Fitting an antibody to a surface of mixed charge

A surface that mixes acids, bases and exposed backbone poses an awkward chemical problem. Every polar group a binder covers gives up water and needs a partner in return, and a charge that suits one neighbor may repel the next. The site here, on the bacterial UPF0235 protein DDG59_06610, is just such a surface.

The target: MTMRTERKFHDSSGGTAFVVRVVPKSARNEVAELMSDGTVRIHLTAPPVEGKANRQLIEFLADLFQVKASRVAILAGEKSKEKIISVEGLSPTAVEKILRDNIRDK

The starting antibody variable domains: VH: QVQLVQSGAEVKKPGASVKVSCKASGYTSRRGIIQWVRQAPGQGLEWMGEIYLRSGMTEYTENFKDRVTMTRDTSTSTVYMELSSLRSEDTAVYYCARRSGYTKEKPLTVVWGQGTLVTVSS VL: DIQMTQSPSSLSASVGDRVTITCGASENILDFLNWYQQKPGKAPKLLIYGADDLADGVPSRFSGSGSGTDFTLTISSLQPEDFATYYCQNSYNGKYTFGQGTKVEIK

Computed backbone of the complex, before any changes:
């Protein structure tokens, strides 16, 4: 394990897994930041009511990655602001390119 | 609603380069992916590569990576595909296409440009 | 690169026929498979995405099925406007490969 701990996007069962930090009750759904530790900060409009934010997160990412919603899963952290997300059918390189192309304007 | 309008037909000699433009109208976002596909006369579709509009990142197929360059001008919503060292087998219609949507509320839509005929002849 | 092989290369059919076109992938592409229709002189038109999802405005006589390596496009009752060339396209892992095409002609 390298001490840099920057495993941003890595292979997971024919896809990519990465860490998301959700900020609910935002003005719009957006990729806010790719943080230096590899966490993807995502703003969602949904309230912090369990289930609503998670459903919105999955739909937002499925639209962003242009995959079926069933290809996006929350592997861990369903009740946490920090979640491990998997996207089946896209490599770490593809996921990173899409996320970087969609970071909000400053 | 979004339309892609490509530059006009070109006639080139072997060894030359061609640069085809693809301009979005009705476009309100500076992000998205423009793909390029060509079709030689009487033949099938061949995917060439894509460009990410906001970042300018590109992906090219192995067949074209040494000869194709895709660029964009976000201020005019225009993408360019330049193919160098042209050969007679590069004679084809070149299409640009933009993909959007994929959710229940917004099914996948692919908008195509009208195509640009590039003829390479001695 | 993932190879996409369509079968048949061409077929002749009558209005009202059920038409089936197959597409095989050289490796598992899950459901990352699109179908396009192309008429002469025109850009391709998306019919099916994600193997079985119908694109907007596409008649319900078109359907797609399959996953993994074997995919099928079905036209349940061929109409005069359906005589065209059909292409499958892999989109797995952000990489795009077309099949060679299947021409559907009037018998």
């Amino acid at each position: 394990m390298t001490m840099r701990t920057e495993r941003k996007f890595h292979d997971s069962s024919g896809g990519t897994a990465f860490v998301v930090r959700v900020v609910p009750k935002s003005a719009r759904n957006e990729v806010a930041e790719l943080m230096s530790d590899g966490t993807v900060r995502i703003h969602l409009t949904a309230p912090p009511v369990e289930g609503k934010a998670n459903r919105q997160l999955i739909e937002f990412l499925a639209d962003l990655f242009q995959v079926k919603a069933s290809r996006v899963a929350i592997l861990a952290g369903e009740k946490s602001k920090e979640k491990i997300i998997s996207v089946e059918g896209l490599s770490p390189t593809a996921v990173e390119k899409i996320l970087r192309d969609n970071i909000r304007d400053k | 609603q979004v339309q892609l309008v490509q530059s006009g037909a070109e006639v080139k000699k072997p060894g030359a380069s061609v640069k085809v433009s693809c301009k979005a109208s009705g476009y309100t976002s500076r992000r998205g992916i423009i793909q390029w596909v060509r079709q030689a006369p009487g033949q099938g579709l061949e995917w060439m590569g894509e460009i990410y509009l906001r970042s300018g990142m590109t992906e090219y197929t192995e067949n074209f990576k040494d000869r194709v360059t895709m660029t964009r001008d976000t201020s005019t919503s225009t993408v360019y595909m330049e193919l160098s060292s042209l050969r007679s087998e590069d004679t084809a219609v070149y299409y640009c296409a933009r993909r959007s949507g994929y959710t229940k509320e917004k099914p996948l839509t692919v908008v195509w440009g009208q195509g640009t005929l590039v003829t390479v002849s001695s | 690169d993932i190879q996409m092989t369509q079968s048949p290369s061409s077929l002749s059919a009558s209005v009202g026929d059920r038409v089936t076109i197959t597409c095989g992938a050289s490796e598992n592409i899950l459901d990352f498979l699109n179908w396009y229709q192309q008429k002469p002189g025109k850009a391709p038109k998306l019919l099916i995405y994600g193997a079985d999802d119908l694109a907007d405005g596409v008649p319900s006589r078109f359907s797609g099925s399959g996953s993994g390596t074997d995919f099928t496009l079905t036209i349940s009752s061929l109409q005069p406007e359906d005589f065209a060339t059909y292409y499958c396209q892999n989109s797995y892992n952000g990489k795009y490969t077309f099949g060679q095409g299947t021409k559907v002609e009037i018998k």

All structures and binding effects here are computed, not measured. Numbering runs sequentially along each chain. Heavy-chain and light-chain residues belong to the antibody, and each mutant is compared with its parent, the best design up to that point.

At the start, heavy-chain CDR-H2 lies against the target helix bearing K97, I98 and D101, while CDR-H3 sits near target Q66. The light chain faces target K68 and R71 and the loop from G89 to S91.

The first mutant combines heavy-chain L53G and light-chain D31S. Relative to the parent, the pair is predicted to strongly disfavor complex formation. In the parent, heavy-chain L53 only grazes target D101, whereas light-chain D31, in CDR-L1, forms salt bridges with target K68 and R71. Serine lacks that negative charge, but the mutant has no reliable pose to inspect, and either replacement could be responsible.

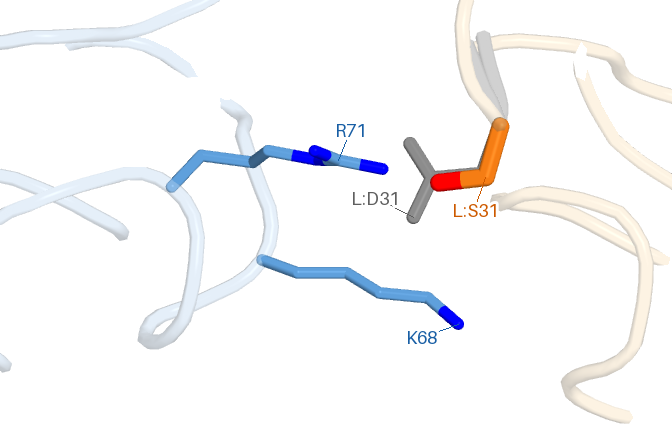
Light-chain D31S overlaid on the parent's pose near target K68 and R71, with the old side chain gray, the new one orange and target residues blue. These views use one predicted model apiece and draw its polar contacts as dashes; the text follows the consensus of the predictions, so the two can differ.

Next is light-chain D31P: predicted binding is far down on the parent. No convincing complex emerges. Proline removes the carboxylate facing target K68 and R71 and also constrains the backbone, and both could matter.

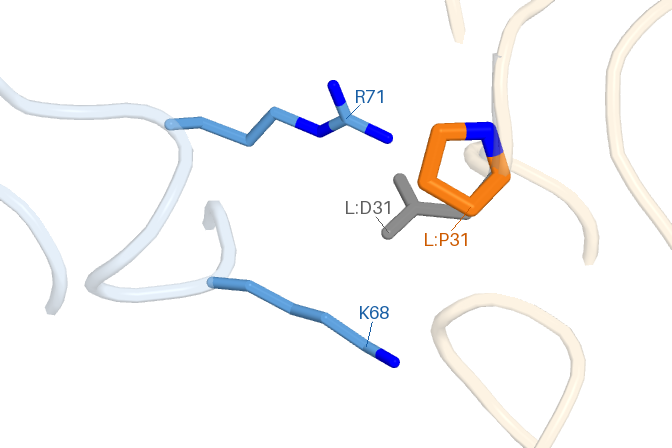
Light-chain D31P overlaid on the parent's pose beside target K68 and R71.

The predicted effect of light-chain D31E is about neutral. Glutamate still rests against target K68 and pairs with R71, though the salt bridge to K68 is gone. Keeping an acid here seems to matter more than its exact reach. The parent keeps aspartate.

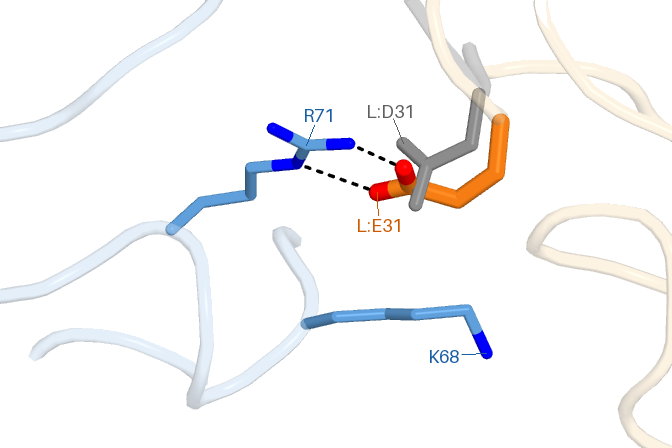
Light-chain D31E with target K68 and R71.

Here's my read on heavy-chain Y52R with Y102E: probably a large loss in predicted affinity. Heavy-chain Y52 lies against target K97, I98 and D101, and heavy-chain Y102 against target Q66, V67 and K68. Both rings give way to flexible, charged side chains, which may cover these surfaces poorly. With no dependable pose, their effects cannot be separated.

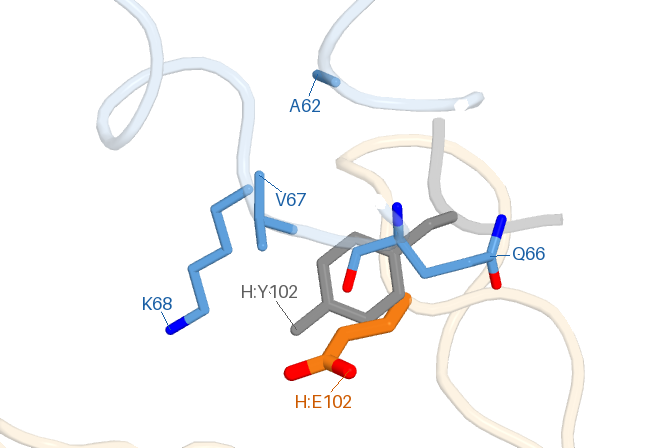
Heavy-chain Y102E with target A62, Q66, V67 and K68.

On its own, light-chain D31S seems to strongly disfavor the modelled complex, which again fails to settle into a trustworthy pose. So this replacement alone can account for the first mutant's result, leaving heavy-chain L53G unjudged. A small hydroxyl is apparently no substitute for a charge beside target K68 and R71.

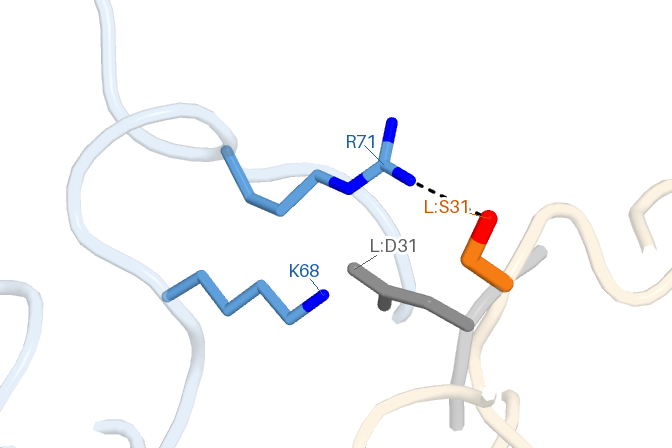
Light-chain D31S with target K68 and R71.

Heavy-chain Y52K with L53Y: computed binding falls far below the parent's. Lysine replaces the ring on the target helix, where it might be repelled by target K97, and tyrosine adds bulk where leucine scarcely reached target D101. The pose is too uncertain to confirm either explanation.

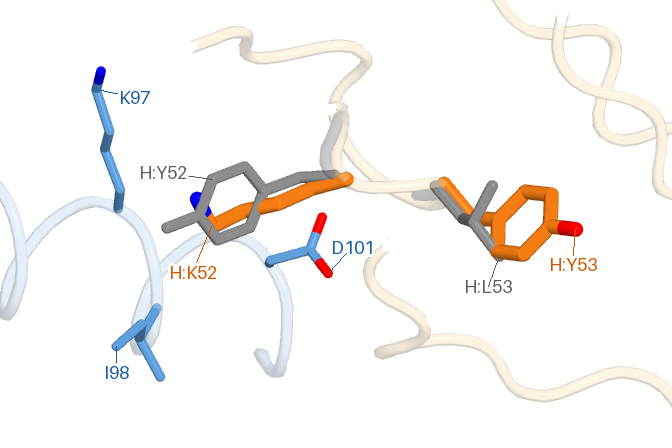
Heavy-chain Y52K and L53Y overlaid on the parent's pose near target K97, I98 and D101.

The expected effect of heavy-chain R54H with Y102P is a large reduction in binding. The parent's R54, in CDR-H2, hydrogen-bonds to target D101 and the backbone of I103 and R104, and forms a salt bridge with D105. Histidine is shorter and mostly uncharged, while proline removes the CDR-H3 ring beside target Q66. Either could hurt, and no credible pose remains.

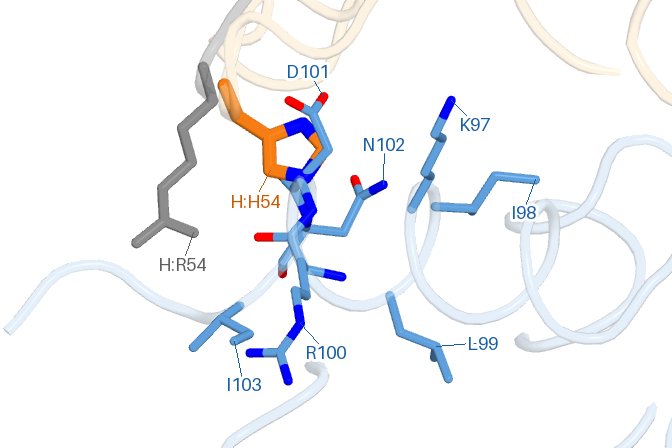
Heavy-chain R54H overlaid on the parent's pose along target K97 to I103.

My read on light-chain G50N: probably a gain in predicted affinity. In CDR-L2, glycine offers only a backbone hydrogen bond to target K68. Asparagine instead packs against K68 and hydrogen-bonds to the backbone of target Q66, so a small amide seems to put spare room to use. This mutant becomes the parent.

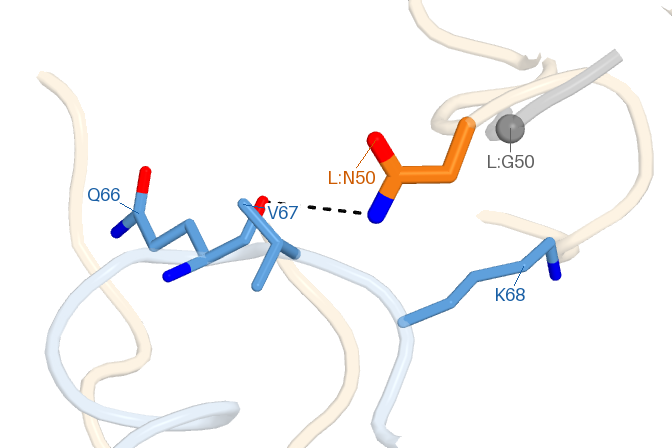
Light-chain G50N with target Q66, V67 and K68.

Relative to that parent, light-chain L30R is predicted to strongly disfavor complex formation. Leucine in CDR-L1 rests on target R71. Arginine gains a salt bridge to target E88 but brings its positive charge close to R71, and light-chain N50 loses its hydrogen bond. The repulsion plausibly outweighs the gains, which also include a distant salt bridge from heavy-chain R30 to target D105.

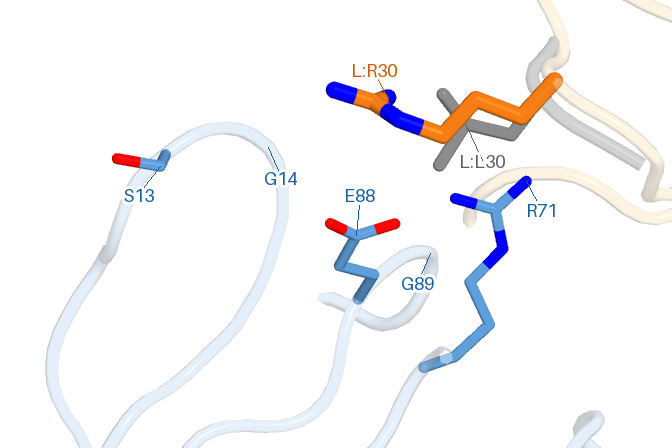
Light-chain L30R with target R71, E88 and G89.

Light-chain N93W: predicted binding is far up on the parent. Asparagine in CDR-L3 hydrogen-bonds to the target backbone from G89 to S91. Tryptophan keeps the backbone-to-backbone bond with G89 and spreads over target H10, G14, G15 and G89 to S91, while light-chain F32 gains contact with target L90. Glycines leave their backbone exposed, which probably makes a good bed for a broad, flat ring. The replacement is carried forward.

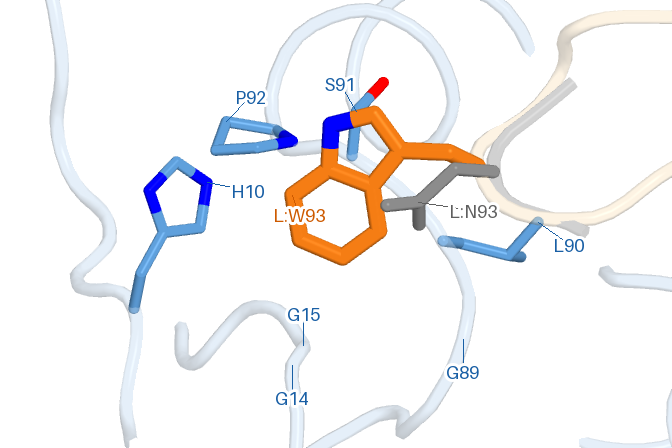
Light-chain N93W with target H10, G14, G15 and G89 to P92.

The computed effect of light-chain L30D is a reduction in binding. Leucine touches both target R71 and E88 in this parent. Aspartate pairs with R71 but sits close to the like charge of E88, mirroring arginine's problem, and the light-chain N50 hydrogen bond again disappears. Between opposite charges, neutral leucine may do best because it repels neither.

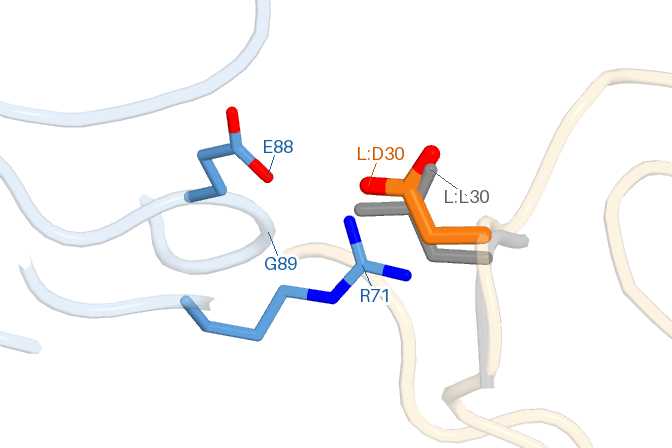
Light-chain L30D with target R71, E88 and G89.

For light-chain Y92L with W93G, my read is a probable large loss in predicted affinity. CDR-L3 gives up both the tyrosine on target G89 and the tryptophan spanning the neighboring loops, and the model finds no secure placement. Lost aromatic coverage is a likely cause, though this pair cannot show each ring's share.

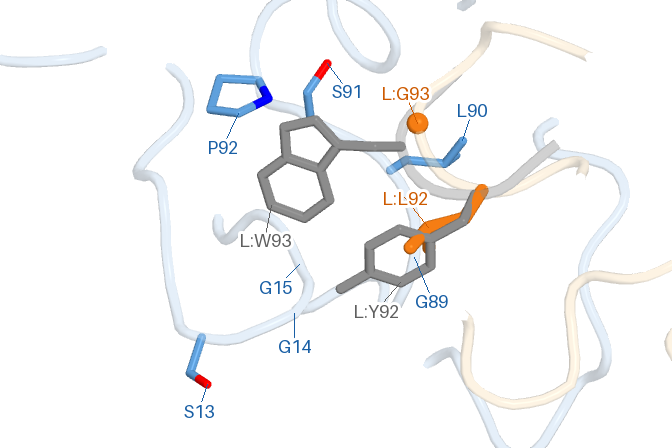
Light-chain Y92L and W93G with target S13 to G15 and G89 to P92.

Heavy-chain Y102H with T103S seems to favor the modelled complex over the parent's. In CDR-H3, the tyrosine now lies against target L64, whereas histidine settles on target Q66. Serine, like threonine, only brushes target D63, and heavy-chain R30 picks up a salt bridge to target D105. A smaller, polar ring may suit the glutamine, but neither replacement can be credited alone. Both enter the parent.

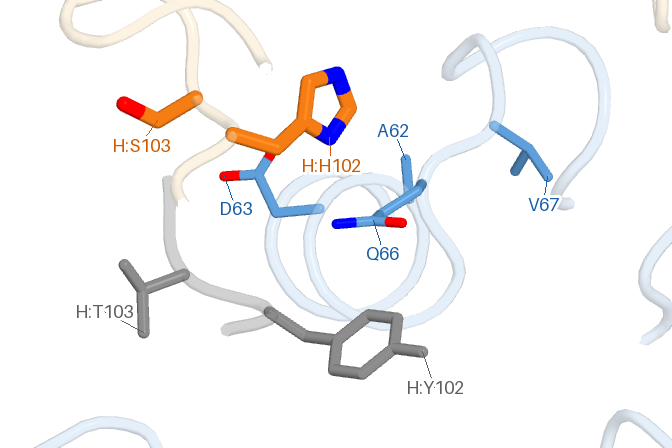
Heavy-chain Y102H and T103S near target A62, D63, Q66 and V67, with the old binder overlaid on the new pose.

Light-chain W93G alone: expected binding is down against the new parent. Glycine still makes backbone hydrogen bonds to target G89 and S91, but the packing across target D11, G14, G15 and G89 to S91 vanishes, as does the heavy-chain R30 salt bridge. The ring evidently adds something beyond the backbone bonds. The drop is milder than with light-chain Y92L included, although the parents differ.

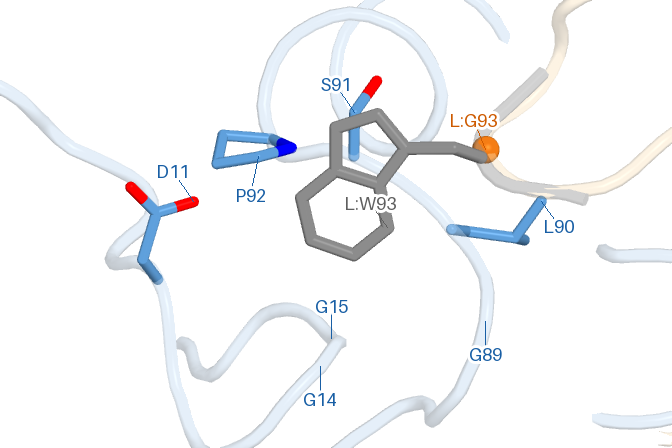
Light-chain W93G with target D11, G14, G15 and G89 to P92.

The predicted effect of heavy-chain R30L with G101N is roughly neutral. In CDR-H1, leucine gives up the salt bridge to target D105, and heavy-chain R31 loses its packing on target N102. In CDR-H3, asparagine skims target Q66 much as glycine does. The lost contacts look dispensable, unless the replacements offset each other. The parent is unchanged.

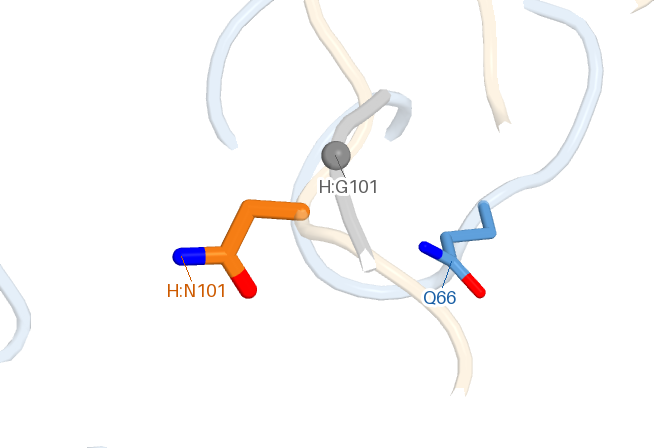
Heavy-chain G101N beside target Q66.

My read on light-chain D31S in this parent: probably a large loss in computed affinity. Aspartate here packs on target K68 and pairs with R71, and with serine the pose again becomes unreliable. The improvements elsewhere do not appear to make up for the missing charge.

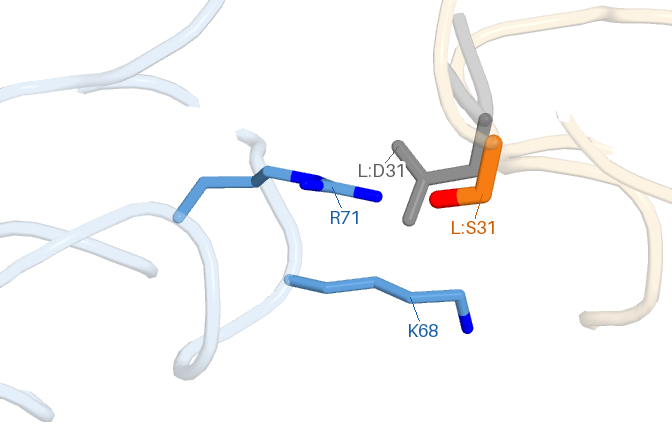
Light-chain D31S overlaid on the parent's pose next to target K68 and R71.

Relative to the parent, light-chain Y92N is predicted to strongly disfavor complex formation. Tyrosine lies against target G89, which asparagine hardly reaches, and a new contact between light-chain W93 and target P92 does not compensate. The ring may also support the shape of CDR-L3, since its target contact alone hardly explains so large a drop.

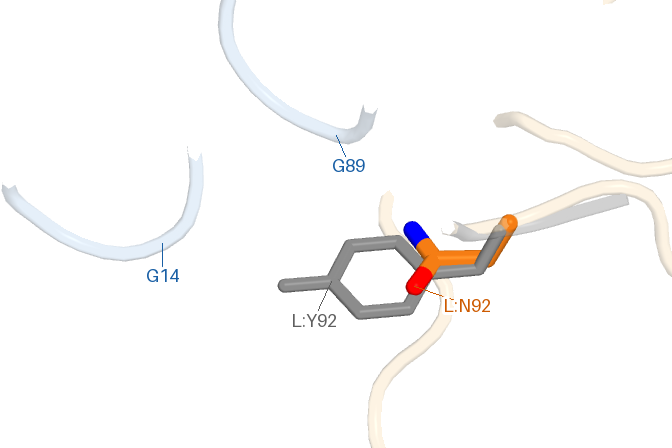
Light-chain Y92N with target G14 and G89.

The best design overall carries light-chain G50N and N93W with heavy-chain Y102H and T103S. It is predicted to bind far better than the start, with a confidently modelled interface.

Its sequences: VH: QVQLVQSGAEVKKPGASVKVSCKASGYTSRRGIIQWVRQAPGQGLEWMGEIYLRSGMTEYTENFKDRVTMTRDTSTSTVYMELSSLRSEDTAVYYCARRSGHSKEKPLTVVWGQGTLVTVSS VL: DIQMTQSPSSLSASVGDRVTITCGASENILDFLNWYQQKPGKAPKLLIYNADDLADGVPSRFSGSGSGTDFTLTISSLQPEDFATYYCQNSYWGKYTFGQGTKVEIK

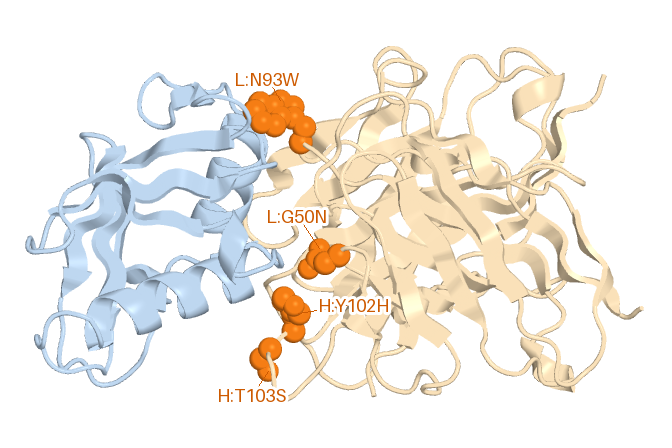
The whole final complex, with the target pale blue, the binder pale orange and side chains that differ from the start as orange spheres.

The predictions favor an acid at light-chain 31, aspartate or glutamate, facing target K68 and R71, with light-chain D52 and D53 also pairing with K68. They favor neutral leucine at light-chain 30, a small amide at light-chain 50 reaching the target Q66 backbone, and aromatic rings at light-chain 92 and 93, with tryptophan covering the glycine-rich patch around target G14, G15 and G89.

On the heavy chain, where the evidence comes from paired replacements, they favor keeping Y52 on the target helix and R54 near target D101 and D105, with H102 and S103 together in CDR-H3. They argue against removing the acid at light-chain 31, putting either charge between target R71 and E88, shrinking the CDR-L3 rings, or trading heavy-chain Y52 for a basic side chain.